Mutating a minibinder against FlhC

The surface covered by the binder was mostly helical, with a few strands and loops, and mixed hydrophobic side chains with polar and charged ones. It belonged to the flagellar transcriptional activator FlhC from Chromatiaceae. The structures were predicted, and every binding outcome was computed from them rather than measured.

Target sequence: MPDPHLARHDAETLALALLRHGARVGVVHWATGLKSTVLAGWYRQLHGRAPPRGPLPDSAGSMIRTRTEHAAASLFGVVYAEHRRDGALGRMIDPQGLVRAYELYLALIDGPHAGVLGINQAWIVARDLRAGLAAIAWCPSCEAPYIAMRDAILIGCPLCALYARAGGRVSPRRAGHSDATSR

Starting binder, 73 residues: NRLKRYLKLTILVLFLAVEDGKYTLSEEELDDFMERIDKILEENPGITEEEADEIRQEAKDTVEEMKERIRRR

In silico complex, binder last:
Amino acid sequence: MPDPHLARHDAETLALALLRHGARVGVVHWATGLKSTVLAGWYRQLHGRAPPRGPLPDSAGSMIRTRTEHAAASLFGVVYAEHRRDGALGRMIDPQGLVRAYELYLALIDGPHAGVLGINQAWIVARDLRAGLAAIAWCPSCEAPYIAMRDAILIGCPLCALYARAGGRVSPRRAGHSDATSR
Amino acid sequence: NRLKRYLKLTILVLFLAVEDGKYTLSEEELDDFMERIDKILEENPGITEEEADEIRQEAKDTVEEMKERIRRR
């Protein structure tokens, strides 16, 4: 049985971490159980403006429209999947794991490019991984993990897509290494 | 090795951002990226020196390729 004072403290600590990253009040309410009016007040104190309203994307597949976004979502998703914990109740998403994974993502990306994936988009990725609407896949050609998403326009490994287009120094060894099977 | 996979994916995101024209990177920002790689490797005790050297070399090679593309533009 968790101590109510420690549980409240932990919930408030998590809420502030999420709000500092710009998480929607609805995401923070879901993650912490704290009242939306309290969270909206904290958002305003932290950011100097009202929290944004409106719906979040229905799915990672509908949200991710560019190869860069797909690569960023893949980085976050791999980190999250490897570092998440099941909660005591076996819940769908690990909110502490979400924050830890997002903060590692930011440390890895750092600077102006961090905006490729925001915390709300990271939450959508985490949600879809739990729900089975997204999964970690491994590319046989470039050996990179990536997010495979249901109903996605972007199908297949973002590294192979880059290699075919740019010819850069990213890890694929040969363009024709993978089998011709679809995803 | 988890850290190696994460750094390879990080390099991919940065390279794609430049190639897609969504972001402009300067040579100074690429040098800053190399410094960040060194800091992450120093702060991660779970990686061997050989693994760290491989990651540094892969990052260096990618950064030099990106710098060459900037110079050609």
């Amino acid at each position: 049985m968790p101590d109510p004072h420690l549980a409240r403290h932990d919930a408030e600590t998590l809420a502030l971490a999420l709000l500092r990253h710009g998480a929607r009040v609805g995401v923070v309410h879901w993650a912490t159980g704290l009242k939306s009016t309290v969270l909206a007040g904290w958002y305003r104190q932290l950011h100097g403006r009202a929290p944004p309203r409106g719906p979040l994307p229905d799915s990672a597949g509908s949200m991710i429209r560019t190869r860069t976004e797909h690569a960023a979502a893949s980085l976050f998703g791999v980190v999250y999947a490897e570092h998440r914990r099941d909660g005591a109740l076996g819940r769908m998403i690990d909110p502490q794991g979400l924050v830890r994974a997002y903060e590692l993502y930011l440390a890895l990306i750092d600077g102006p490019h961090a905006g490729v994936l925001g915390i709300n988009q990271a939450w959508i990725v985490a949600r879809d991984l739990r729900a089975g609407l997204a999964a970690i896949a491994w590319c046989p050609s470039c050996e990179a993990p990536y997010i495979a998403m249901r109903d996605a326009i972007l199908i297949g490994c973002p590294l192979c897509a880059l290699y075919a287009r740019a010819g850069g120094r990213v890890s694929p060894r040969r363009a024709g290494h993978s089998d011709a099977t679809s995803r | 090795n988890r850290l190696k996979r994460y750094l390879k994916l990080t390099i991919l995101v940065l390279f794609l951002a430049v190639e897609d024209g969504k972001y402009t990177l300067s040579e100074e920002e690429l040098d800053d990226f190399m410094e960040r790689i060194d800091k992450i490797l120093e702060e991660n005790p779970g990686i061997t020196e050989e693994e760290a050297d491989e990651i540094r070399q892969e990052a260096k090679d990618t950064v030099e390729e990106m710098k060459e593309r900037i110079r050609r533009r």

The starting design had no reliably predicted position on the target. Each candidate was made by mutating the running best and was then compared with it.

Candidate 1. E19K reversed a charge in the binder's first helix, at a position with no contacts yet assignable. On this prediction, E19K would make binding weaker, and it was dropped. The variant could not be placed reliably either, so the structures offered no explanation.

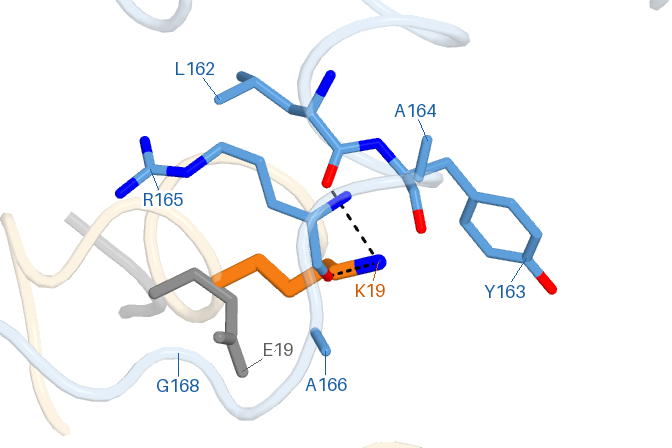
E19K near target L162, Y163 and R165, with the old side chain in gray, the new one in orange and target residues in blue. Only one of the repeated predictions is pictured each time, with dashes for its possible hydrogen bonds; only those that persist from model to model count as bonds in the text.

Candidate 2. Y23L changed a tyrosine, also without assignable contacts, in the loop after the first helix. Our model estimated that Y23L greatly boosted binding, and it became the running best. The binder now had a credible pose, with L23 against target P112 and H113. The smaller, wholly nonpolar leucine probably fitted those rings better.

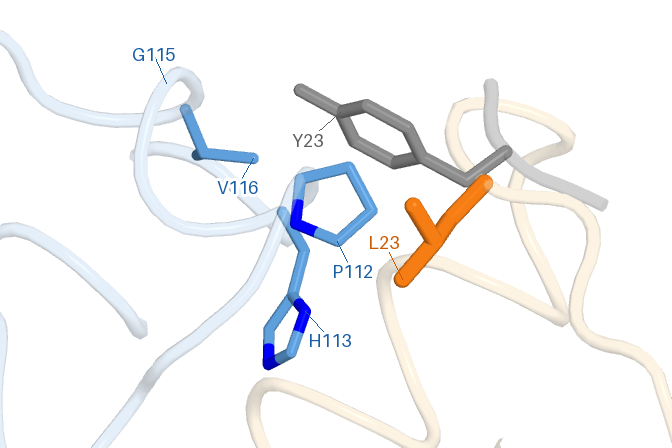
Y23L with target P112, H113 and V116.

Candidate 3. E54N removed a charge from the third helix, where the glutamate had no consistent contact with the target. Predicted affinity was severely compromised, and the mutation was discarded. The binder lost its defined pose. The contacts did not explain this, although asparagine's poor helix propensity may have contributed.

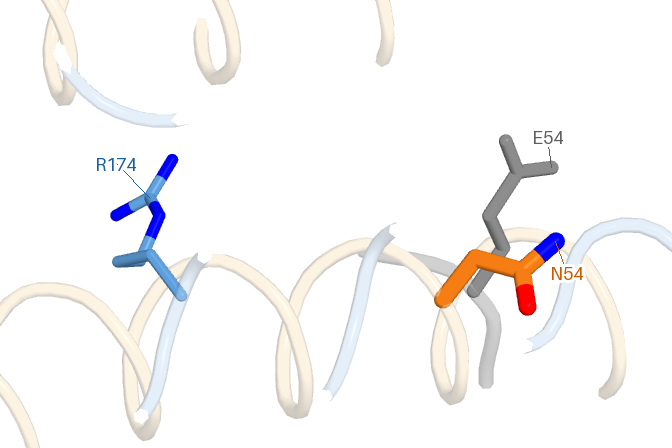
E54N with target R174.

Candidate 4. E65L replaced a third-helix glutamate that formed a salt bridge with target R169. When E65L was introduced, the modelled complex was about as tight as before, so E65 stayed. The leucine only grazed R169, while binder K22 gained a hydrogen bond to target T66. The salt bridge appeared dispensable in this setting.

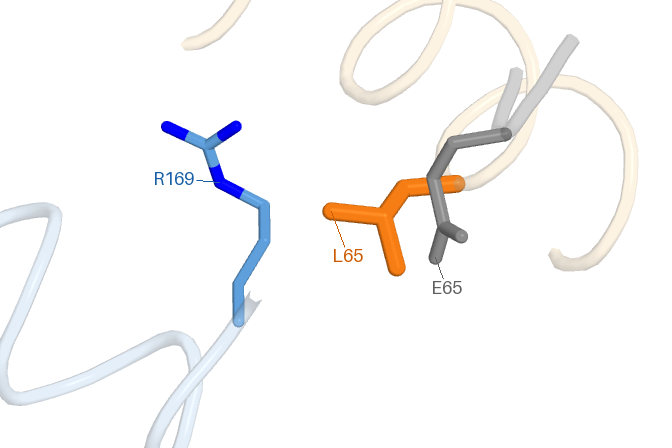
E65L with target R169.

Candidate 5. N1S altered the binder's first residue, which had no lasting contact with FlhC. This variant was predicted to be a stronger binder and became the running best. Serine made no lasting contact either, and binder T10 stopped touching target L108, leaving the gain unexplained by the contacts.

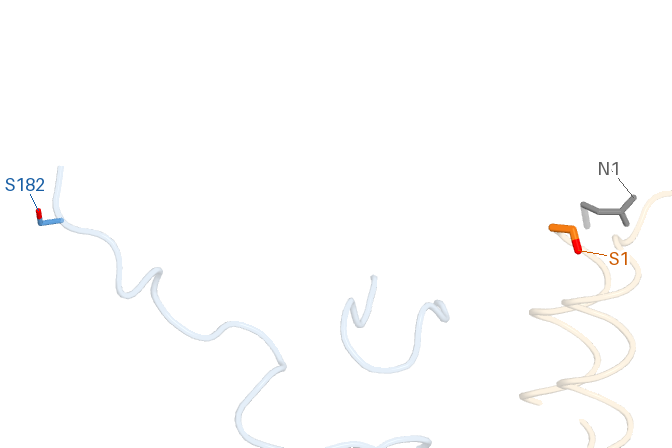
N1S with target S182.

Candidate 6. L16F+E58W introduced two aromatic side chains. In the first helix, L16 had rested on target R67 and T68, with a backbone hydrogen bond to T68; in the third, E58 had only brushed target Y163. Next to the running best, the variant was expected to bind better, and both mutations were carried forward. F16 kept the leucine's contacts and also reached target A161 and L162. W58 lay against target L159 and Y163 and hydrogen-bonded to the latter. Binder K22 and E65 gained packing on target V116 and A166, respectively, and binder R69 hydrogen-bonded to the backbone of target R165. Wider hydrophobic coverage was a plausible cause, but neither mutation could be credited alone.

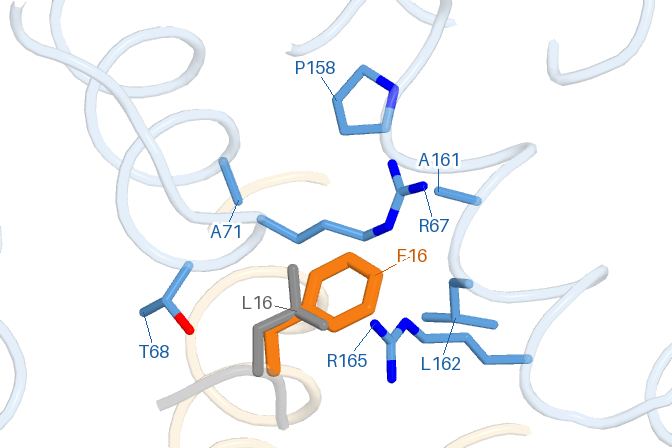
L16F with target R67, T68, A161 and L162.

Candidate 7. R72K exchanged a third-helix arginine lying close to the like-charged target R169. On this prediction, binding would be essentially no different, and R72 remained. The lysine had no persistent target contact, while binder E19 gained one with target R67. The nearby like charges had apparently cost little.

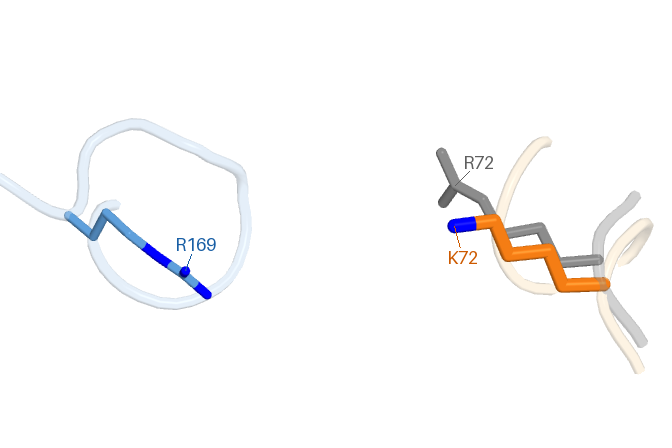
R72K with target R169.

Candidate 8. D20I replaced an aspartate at the end of the first helix that hydrogen-bonded to target T68. Our model estimated that D20I sharply diminished binding, and it was rejected. No dependable pose remained. An isoleucine side chain cannot accept a hydrogen bond, which suggested that this polar contact helped position the binder.

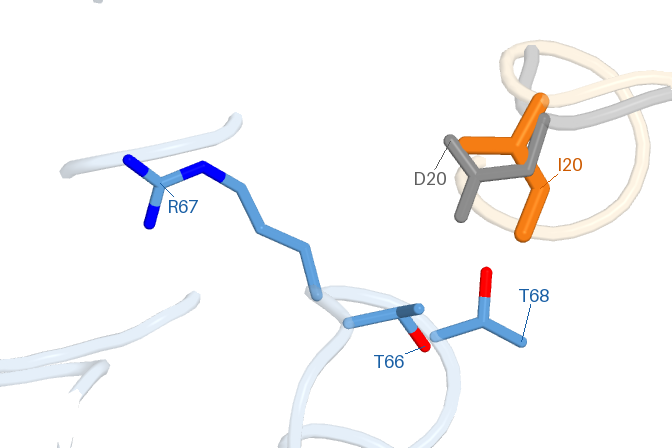
D20I overlaid on the earlier design's pose, with target T66, R67 and T68.

Candidate 9. R5T shortened a first-helix residue that formed a salt bridge with target E82 and leaned on target P145. Predicted affinity was roughly unaltered, so R5 was retained. Threonine still touched P145, but the salt bridge disappeared, as did binder Y6's packing on target V78 and its hydrogen bond to target H83. These interactions seemed to contribute little overall.

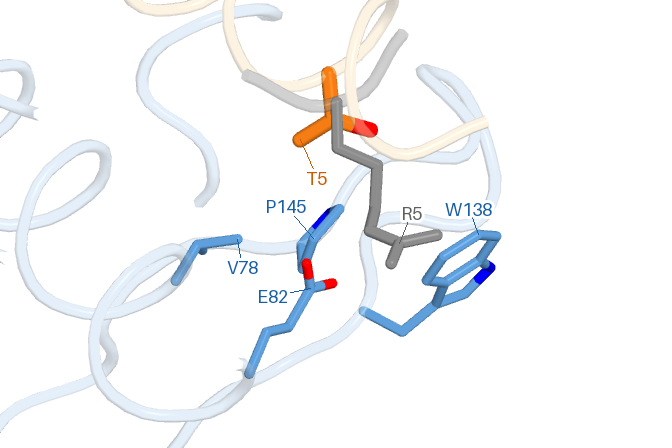
R5T with target V78, E82 and P145.

Candidate 10. A17L+E19S changed two first-helix residues: A17 sat against target H113, and E19 lay along target R165 in a salt bridge. With both introduced, the complex was predicted to be much weaker, and neither was kept. The binder could no longer be placed with confidence. Leucine may have crowded H113, or the lost salt bridge may have mattered. The latter would agree with E19K, but the two effects were not separated.

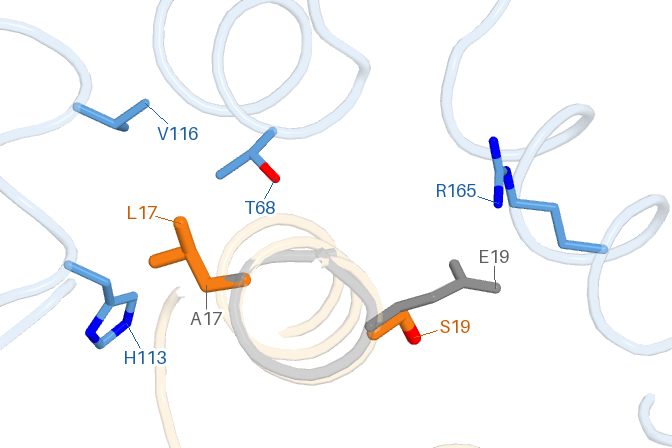
A17L+E19S overlaid on the earlier design's pose, with target T68, H113 and R165.

Candidate 11. D61R reversed the charge of a third-helix residue in light contact with target V170. The variant was computed to be a weaker binder and was set aside. Arginine found no stable partner. Binder D20 gained contact with target R67, but the K22, E65 and R69 contacts acquired in candidate 6 were lost. A positive charge may have been unwelcome near this arginine-rich stretch of FlhC.

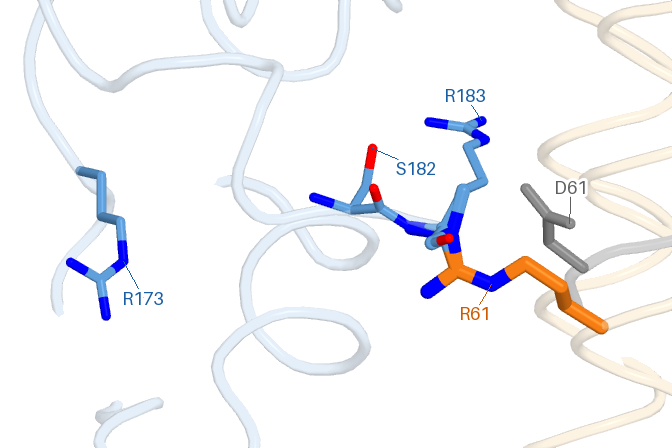
D61R with target R173, S182 and R183.

Candidate 12. W58L shrank the third-helix tryptophan that covered target L159 and Y163 and hydrogen-bonded to Y163. Next to the running best, the variant was predicted to bind better, and it took over. Leucine made only glancing contact with target L162, Y163 and V170. Elsewhere, binder K8 gained a hydrogen bond to the backbone of target E143, binder D61 settled against V170, and binder E54 approached the like-charged E143. The smaller side chain may have let its neighbors seat better; tryptophan's own contacts were evidently not required.

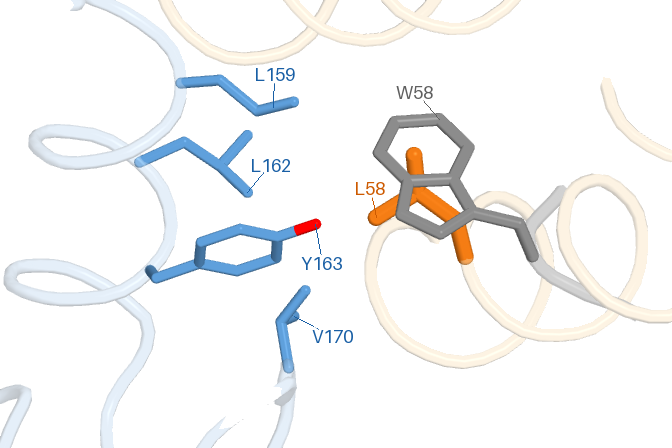
W58L with target L159, L162, Y163 and V170.

Candidate 13. L14S+E65Q made one mutation in the first helix, where L14 touched target H113, and one in the third, where E65 contacted target A166 and formed its salt bridge with R169. On this prediction, the pair would make binding far weaker, and it was discarded. The pose became uncertain. Because E65L had been tolerated, losing the hydrophobic L14 was the likelier cause, though L14S was never tested alone.

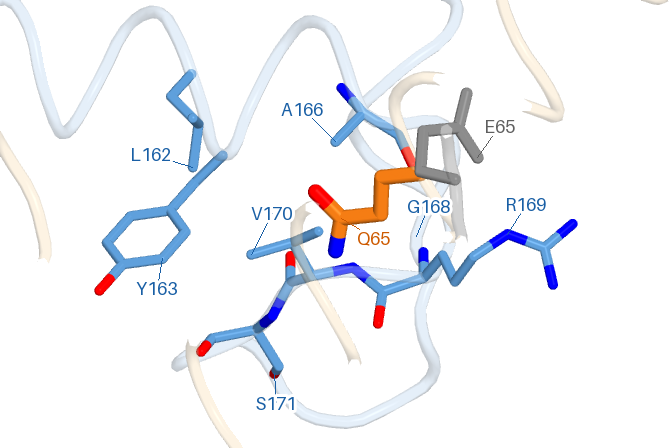
E65Q overlaid on the earlier design's pose, with target A166, R169 and V170.

Candidate 14. L14F put an aromatic ring in place of the same leucine beside target H113. Our model estimated that binding hardly changed, and L14 stayed. Phenylalanine only skimmed H113; binder F15 gained contact with target R165, and binder K22 lost contact with target T66. The position seemed to tolerate a larger hydrophobic residue without profiting from it.

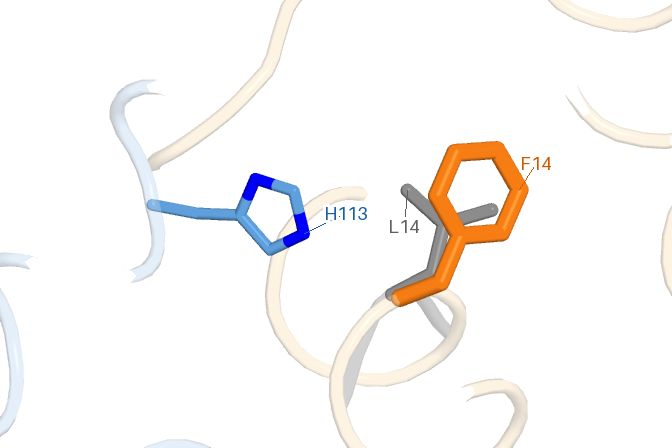
L14F with target H113.

Candidate 15. K4T removed a first-helix lysine that formed a salt bridge with target E143. Predicted affinity was about unaltered, so K4 was kept. Threonine made no regular contact, binder K8 lost its hydrogen bonds to the backbone of target C142 and E143, and binder L12 left target A71. Binder L58 gained packing on target L159, which may have compensated, or the lost contacts may simply have been minor.

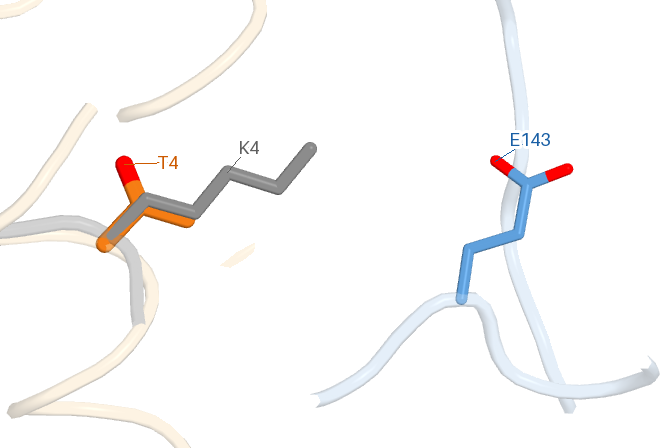
K4T with target E143.

The best design overall was candidate 12, which differed from the start by N1S+L16F+Y23L+E58L. It had a confidently modelled interface and far stronger predicted binding.

Final sequence: SRLKRYLKLTILVLFFAVEDGKLTLSEEELDDFMERIDKILEENPGITEEEADEIRQLAKDTVEEMKERIRRR

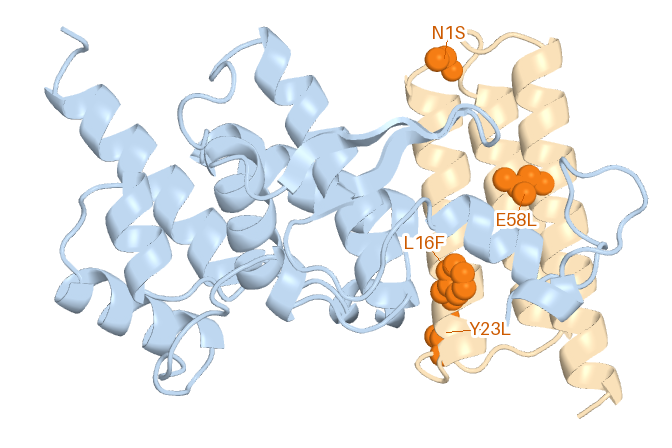
The final complex, with the target in pale blue, the binder in pale orange and side chains that differ from the start as orange spheres.

The predictions favored a binder that laid a hydrophobic helix face across FlhC. Binder Y6, L9 and V13 covered the target helices around A71, L75, V78, L108 and I109, while binder L12, F15 and F16 met the patch around target L162. Of these, only position 16 was mutated, so the others' importance was inferred from structure.

The clearest preferences were leucine at binder position 23, against target P112 and H113, and aspartate at 20, hydrogen-bonded to target T68. Leucine also outperformed tryptophan at 58. Less certainly, the predictions favored an aromatic residue at 16, a hydrophobic one at 14, a small one at 17 and glutamate at 19, facing target R165. Serine at 1 and glutamate at 54 were preferred for reasons the contacts did not reveal.

The salt bridges from binder K4, R5 and E65 could each be given up at little predicted cost. The mutations to avoid were those that put positive charge at 19 or 61, removed the hydrogen-bonding side chain at 20 or placed asparagine at 54, along with the pairs A17L+E19S and L14S+E65Q.